Design review of a minibinder against an HxlR-type helix-turn-helix protein

The binder covers a surface of the target, an HxlR-type helix-turn-helix protein from Bacteroidota, that runs from helices rich in arginine and lysine across neighboring strands to a proline-bearing loop.

Target sequence: MRKDNSTNAFNEKQINDSCGMAYSLSIIGGRWKPAILCRLLYGKMRYSDLKKSIANISERMLVAQLRELESEQVVRRIVHPVVPPRVEYELTELGLTMKQMLKAMSEWGNMHRNKVQGTESQIPVDTCI

Starting binder, 90 residues: SEEEEIIEAIDNLSPKEREDFIDNVVDYLAYMLADKFDEEVSEALKKLRKMKKSSASELYNYALKQLMKLLGMSKKTAQKILKKRIKMAQ

A model of the two together, with the target as the first chain:
């Protein structure tokens, strides 16, 4: 087994640096980030509204995912200057550039689910469109 | 007393207004504690969301306790915050 961390790190960095798909997934990939981004395509949302809109996400996970999306500059926090503060989240201008990509991913996912699950999806679960 | 007034205000909220009040408290805690979010904070938020059907007294006492404990604020300050969050829900 390799003990030299630099070679494995070099290979991963090379893939991320040279592949737009890999780089994109390093920013928005995972179970939760696409769901959050898709909800915010339709406007700014309070933390609790996001929590309720995404099935099975925990409080801890939602807070962590929002912080990561903020650090990638695709989501921003709107802090209203009242006491105590009222806070909402929205896509940045950069984040909004993902709109067509997210819609395409959702459309493909819906198509695949219909083909693989046959005639019955009992509940439409397309929360992105 | 201040407690009785706040509890009565919560009790007078409609079911939707009560859910909005809880959401307002949860949003505030999530915002204030985002940088030091741990299992205790997570459990507090989960429990608050489950208290939609709890008595107004139980909800008040728990929300007050969490504001004071997790944010280190005085009882008087926590009461002010709860009163404001009730008004936001109305």
């Amino acid at each position: 087994m390799r003990k030299d961390n630099s070679t494995n790190a070099f290979n991963e960095k090379q893939i991320n640096d040279s592949c737009g798909m890999a780089y994109s997934l390093s920013i928005i990939g995972g179970r939760w980030k696409p769901a959050i981004l898709c909800r915010l395509l339709y406007g700014k949302m309070r933390y609790s509204d996001l929590k309720k809109s995404i099935a099975n996400i925990s409080e801890r996970m939602l807070v962590a995912q929002l912080r990561e999306l903020e650090s990638e500059q695709v989501v921003r926090r709107i802090v209203h200057p009242v006491v105590p503060p009222r806070v909402e989240y929205e896509l940045t201008e950069l984040g909004l550039t993902m709109k067509q990509m997210l819609k395409a991913m959702s459309e493909w996912g819906n198509m695949h689910r219909n083909k693989v699950q046959g005639t019955e999806s009992q509940i439409p679960v397309d929360t992105c469109i | 007393s201040e407690e009785e007034e706040i509890i009565e205000a919560i009790d007078n909220l409609s079911p939707k207004e009560r859910e909005d009040f809880i959401d307002n408290v949860v949003d505030y805690l999530a915002y204030m504690l985002a940088d030091k979010f741990d299992e205790e904070v997570s459990e507090a938020l989960k429990k608050l969301r489950k208290m939609k059907k709890s008595s107004a007294s139980e909800l008040y006492n728990y929300a007050l306790k969490q504001l004071m404990k997790l944010l280190g604020m005085s009882k008087k300050t926590a009461q002010k915050i709860l009163k404001k969050r009730i008004k936001m829900a109305q």

All structures and binding effects here, however plausible, are computed rather than measured. Each mutant is compared with the working design, the best so far, and substituted positions always belong to the binder.

1. The substitution is A to M at position 34, a loop alanine whose backbone hydrogen-bonds to target R67. This mutant is predicted to bind better and becomes the working design. Methionine lies against target V63 and R67, probably burying surface that alanine cannot reach.

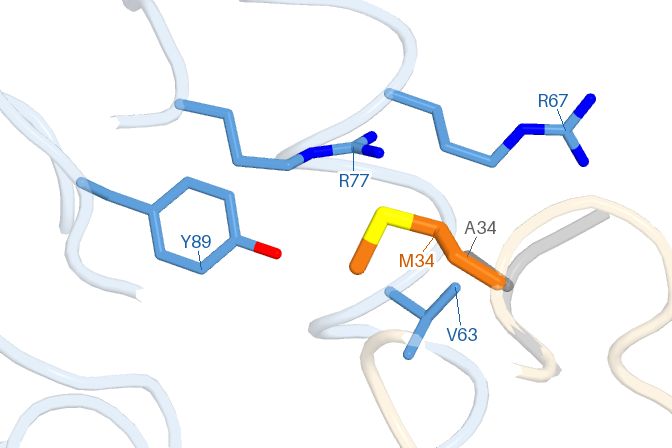
A to M at position 34, with the old side chain gray, the new one orange, and target V63, R67, R77 and Y89 blue. Only one of the repeated predictions is pictured each time, with dashes for its possible hydrogen bonds; the text follows the consensus of the predictions, so the two can differ.

2. A to L at position 30 enlarges a helix 2 residue resting on target Y47. The predicted outcome is a large loss of affinity, so alanine stays. Leucine reaches target V63 as well as Y47, but may be too bulky for the helix to sit properly.

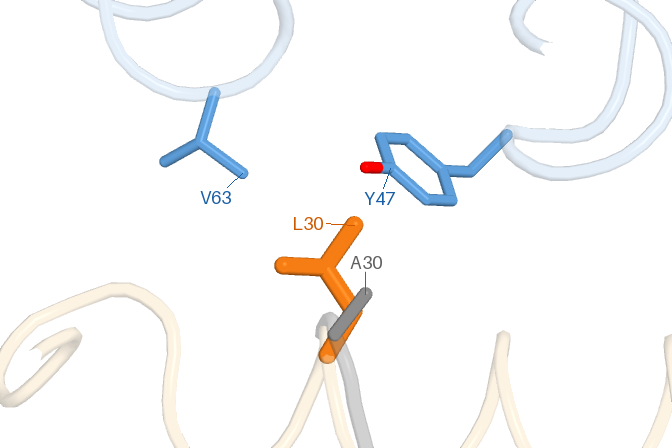
A to L at position 30, with target Y47 and V63.

3. Y to N at position 31 removes a helix 2 ring that touches target R77, V79, P85 and V87. The mutant roughly matches the working design in predicted binding and is not kept. Asparagine retains V87 and hydrogen-bonds to target Y89, while binder Y28 loses target P85. The new bond may offset the lost packing.

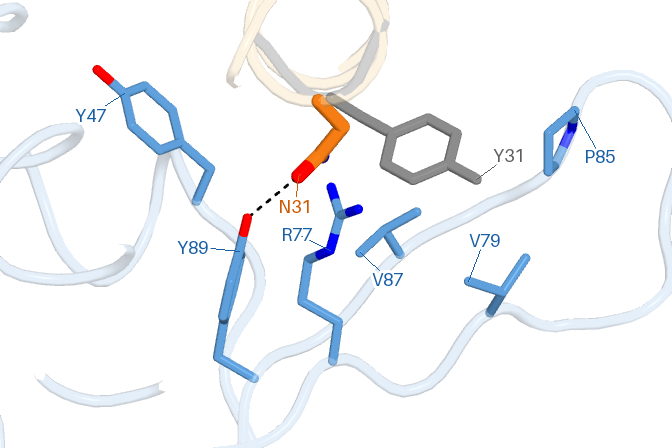
Y to N at position 31, with target R77, V79, P85, V87 and Y89.

4. D to I at position 23 accompanies Y to I at position 31. Binder D23, in helix 2, forms salt bridges with target R46 and K52 and a backbone hydrogen bond to S48; the tyrosine covers the target's strands and P85. The prediction is a much worse binder, and neither is kept. No reliable bound structure emerges, so the blame cannot be divided.

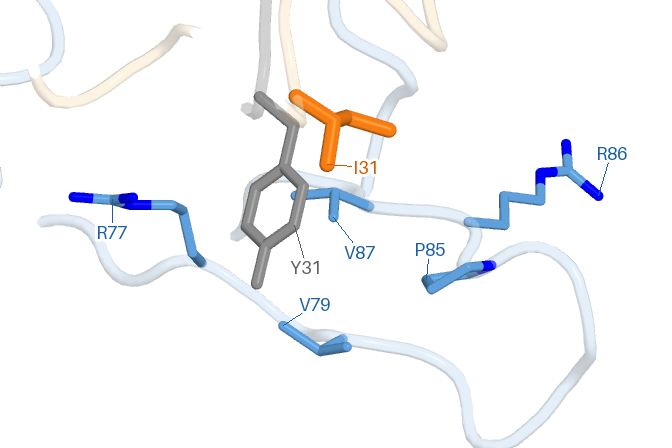
Y to I at position 31, with target R77, V79, P85 and V87.

5. D to T at position 23 replaces only the aspartate paired with target R46 and K52. In the model this seems to hurt binding badly, and aspartate stays. Threonine merely grazes target R46 and S48, while binder E19 loses target K52 and binder V26 loses target Y47. A new salt bridge from binder D35 to target R77 apparently cannot compensate for the missing charge.

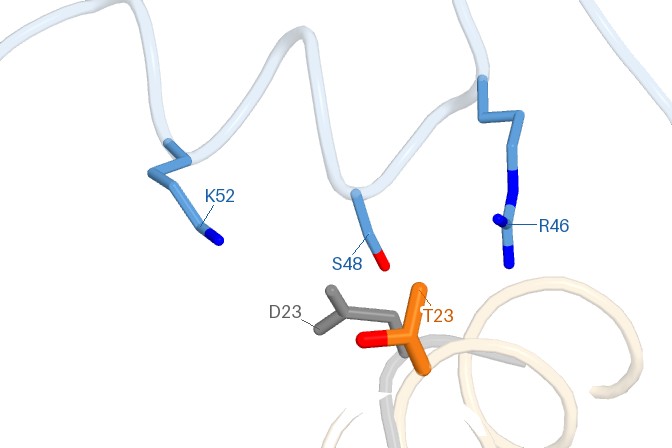
D to T at position 23, with target R46, S48 and K52.

6. Y to N at position 31 returns with S to E at position 42. The tyrosine lies over the target's strands, while the helix 3 serine just brushes target E59 and R60. The pair is predicted to stabilize the complex, and both enter the working design. Asparagine again bonds to target Y89; glutamate lies along E59 and R60 and hydrogen-bonds to the R60 backbone. Since asparagine alone is neutral, the gain probably comes from glutamate's longer reach, alone or in combination.

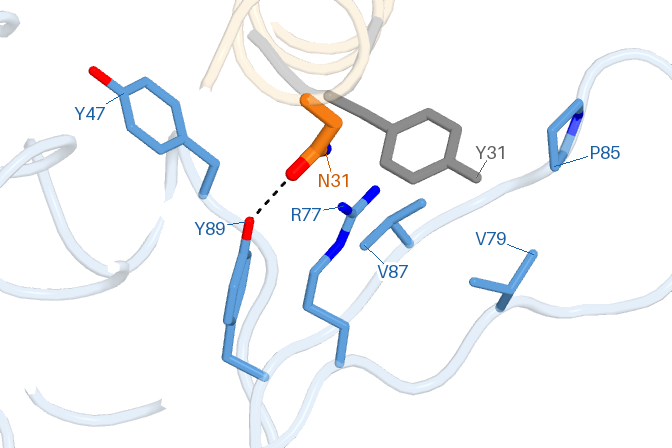
Y to N at position 31, with target R77, V79, P85, V87 and Y89.

7. F to D at position 37 replaces a loop ring nestled against target E59, R60 and V63. The mutant is predicted to bind far worse and is dropped. Its placement is uncertain, but aspartate plausibly sacrifices nonpolar contact and brings a like charge near E59.

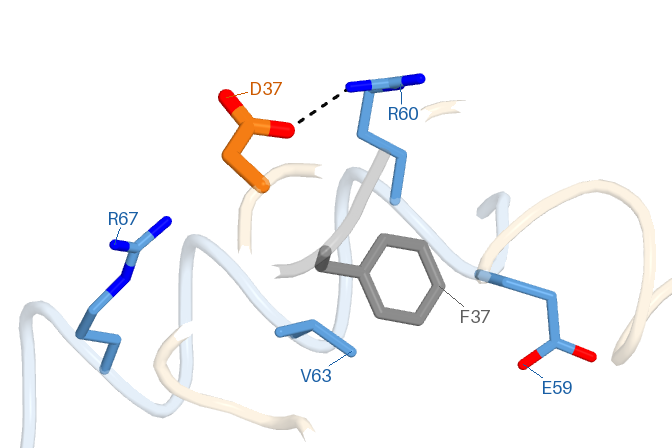
F to D at position 37, with target E59, R60 and V63.

8. D to E at position 20 lengthens a helix 2 acid that scarcely reaches target R46. Predicted affinity is essentially unchanged, and aspartate stays. Glutamate makes a salt bridge with R46, perhaps too exposed to water to add much.

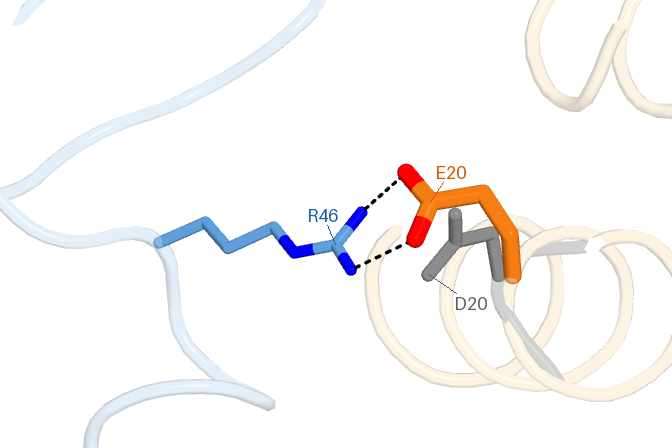
D to E at position 20, with target R46.

9. N to V at position 31 comes with R to T at position 49. The asparagine contacts target V87 and Y89; the helix 3 arginine bonds to target S48, touches K51 and pairs with E59. The mutant falls far below the working design in predicted binding and is dropped. It cannot be placed reliably; lost polar contacts at either position could be responsible.

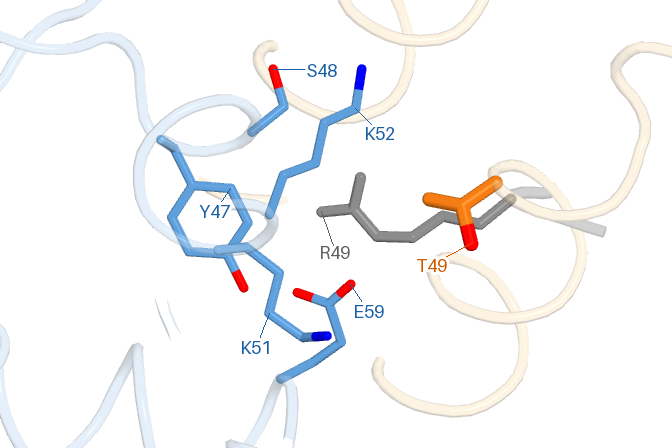
R to T at position 49, with target S48, K51 and E59.

10. D to H at position 27 changes a helix 2 acid that pairs with target R46 and hydrogen-bonds to both backbone and side chain of target S48. This is expected to be a much worse binder, so aspartate stays. The model settles on no dependable arrangement, and histidine probably cannot reproduce the carboxylate's charge and bonding geometry.

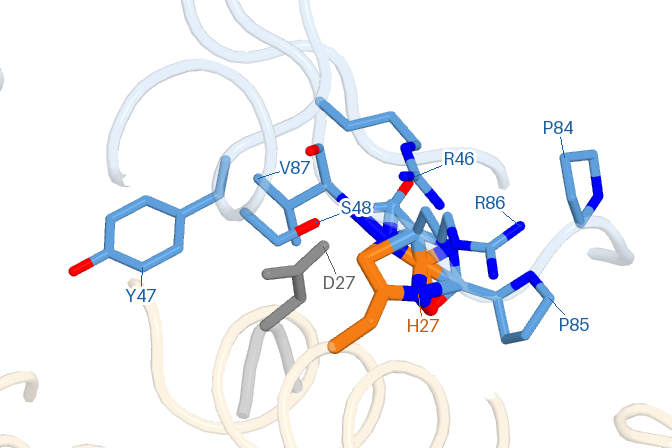
D to H at position 27, with target R46, Y47 and S48.

11. N to E at position 24 and D to F at position 27 alter an asparagine hydrogen-bonded to target R46 and the aspartate holding R46 and S48. Together they seem to hurt predicted binding severely, and neither is kept. The bound geometry is unresolved, but a nearby acid apparently cannot rescue this replacement of binder D27.

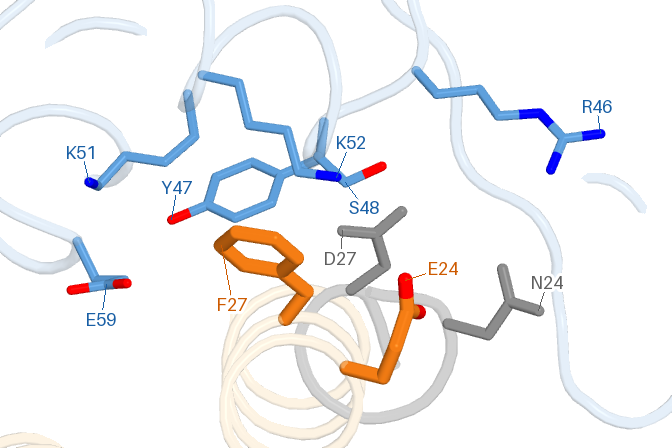
N to E at position 24 and D to F at position 27, with target R46, Y47 and S48.

12. K to M at position 84 removes the charge from a helix 5 residue touching target V83 and P84. The complex's computed stability is about unchanged, and lysine stays. Methionine keeps both contacts, suggesting that the charge matters little, though binder R85 loses its bond to the target P84 backbone.

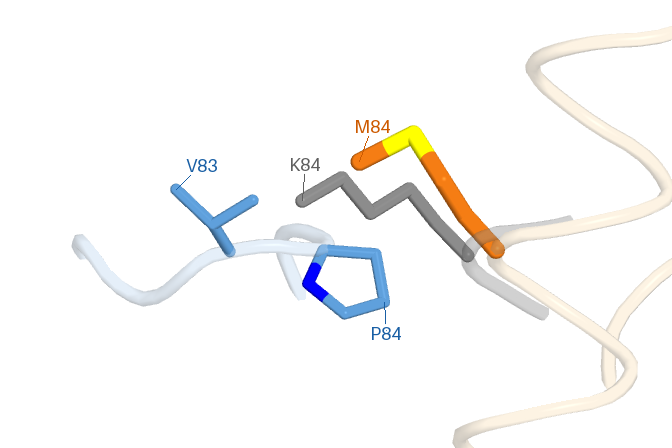
K to M at position 84, with target V83 and P84.

13. L to F at position 45 enlarges a helix 3 residue lying against target E59. The mutant is predicted to bind worse, so leucine stays. The ring adds contact with target Y47, but binder D27 loses its packing against target S48, and binder N31 bonds to target R77 instead of Y89. The extra bulk may shift the interface.

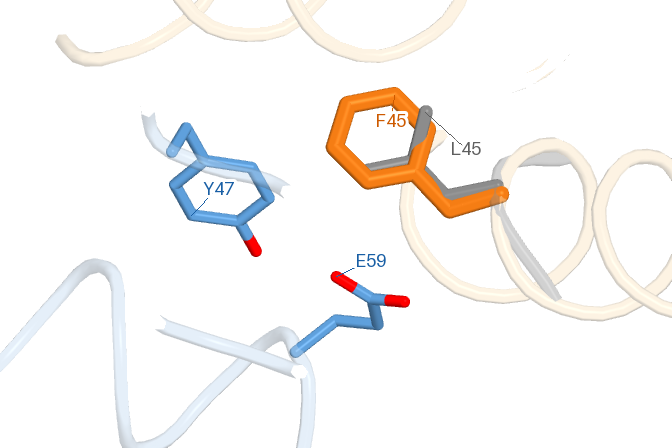
L to F at position 45, with target Y47 and E59.

14. R to M at position 85 replaces a helix 5 arginine that touches target P84 and hydrogen-bonds to the backbone of P84 and P85. The prediction is a gain of affinity, and methionine joins the working design. It keeps the P84 contact without those bonds, while binder Y28 regains target P85 and binder M88 moves from target R86 to P84. Nonpolar packing probably suits these prolines better.

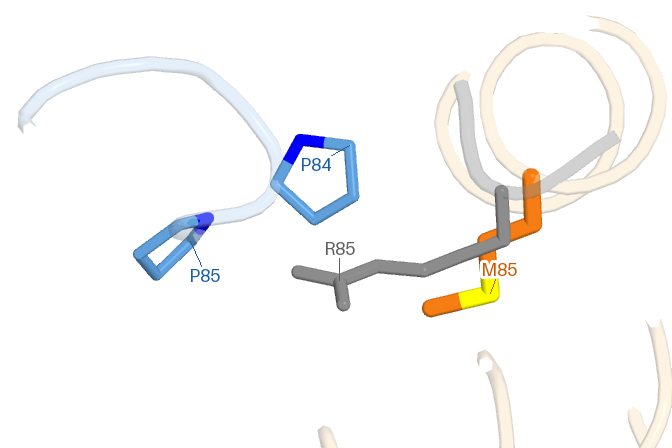
R to M at position 85, with target P84 and P85.

15. E to L at position 19 and D to G at position 23 remove helix 2 acids that both pair with target K52. The mutant greatly underperforms the working design in predicted binding and is dropped. Leucine finds no lasting contact, and glycine only skims target R46 and S48. Lost charge pairing is a likely cause, and glycine may also loosen the helix.

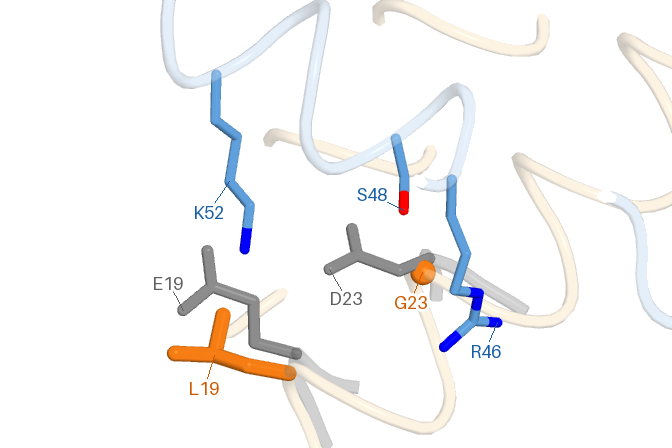
E to L at position 19 and D to G at position 23, with target R46, S48 and K52.

16. D to E at position 35 lengthens a loop acid paired with target R67. The change is probably neutral for binding, as modelled, and is not kept. The salt bridge persists, suggesting that the loop accommodates either length.

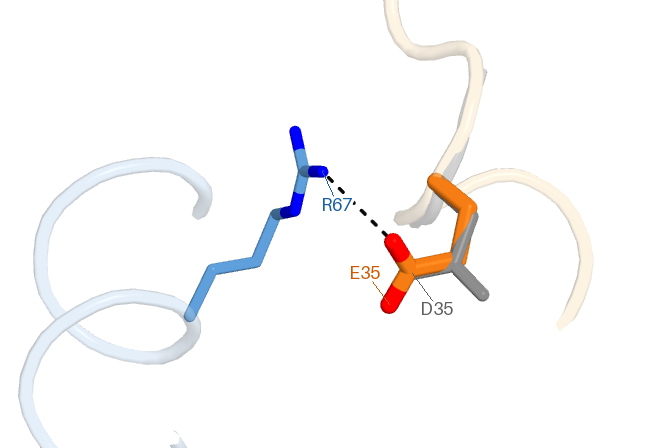
D to E at position 35, with target R67.

17. E to H at position 19 replaces one of the acids paired with target K52. It seems not to matter for predicted binding, and glutamate stays. Histidine makes no consistent contact, so this bridge appears dispensable while binder D23 remains.

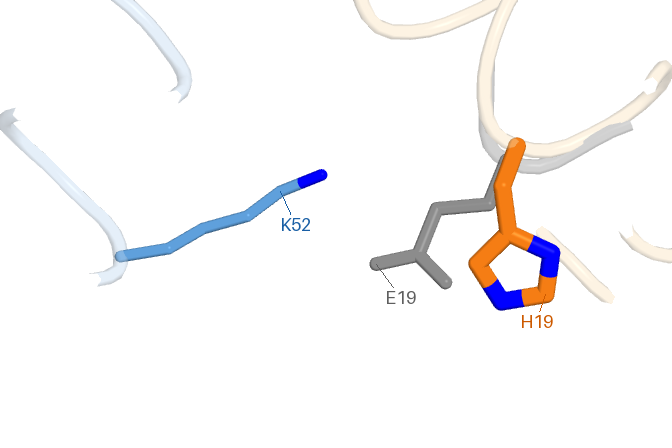
E to H at position 19, with target K52.

18. M to Y at position 34 comes with F to R at position 37. The methionine touches target V63 and R67, and the phenylalanine target E59, R60 and V63. The pair is predicted to destabilize the complex greatly and is dropped. Tyrosine adds contacts with target L66, E70, R77 and Y89, but arginine sits near the positive target R60, and binder D35 loses its bridge to R67. Repulsion and loss of the phenyl ring are plausible causes, though neither substitution is isolated.

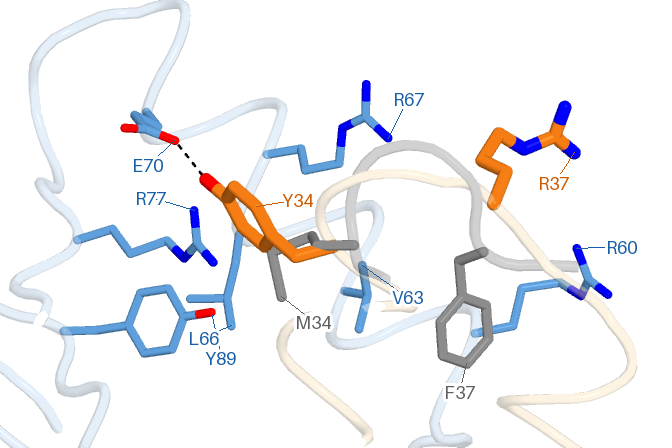
M to Y at position 34 and F to R at position 37, with target R60, V63, R67 and E70.

The best design is mutant 14, predicted to bind far better than the start, with a confidently modelled interface. It carries Y to N at position 31, A to M at position 34, S to E at position 42 and R to M at position 85.

Final sequence: SEEEEIIEAIDNLSPKEREDFIDNVVDYLANMLMDKFDEEVEEALKKLRKMKKSSASELYNYALKQLMKLLGMSKKTAQKILKKMIKMAQ

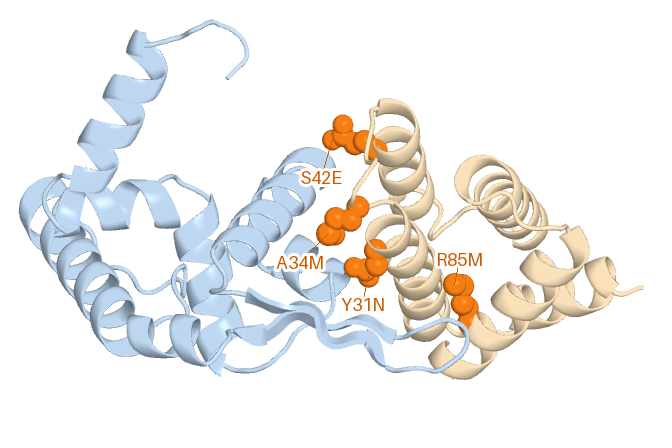
The final complex, with the target pale blue, the binder pale orange and side chains that differ from the start as orange spheres.

The predictions favor aspartates at binder positions 23 and 27, facing target R46, S48 and K52. Against the target helix bearing R60, V63 and R67, they favor nonpolar M34 and F37, with E42 reaching R60, a choice tested only alongside N31. Over the target's prolines, they prefer methionine to arginine at position 85. Binder R49, paired with target E59, is prudent to retain, although it is never changed alone. Positions 19, 20, 31, 35 and 84 tolerate the single substitutions tried. The predictions disfavor extra bulk at positions 30 and 45 beside target Y47, a charged residue at 37, and removal of the acid at 23 or 27.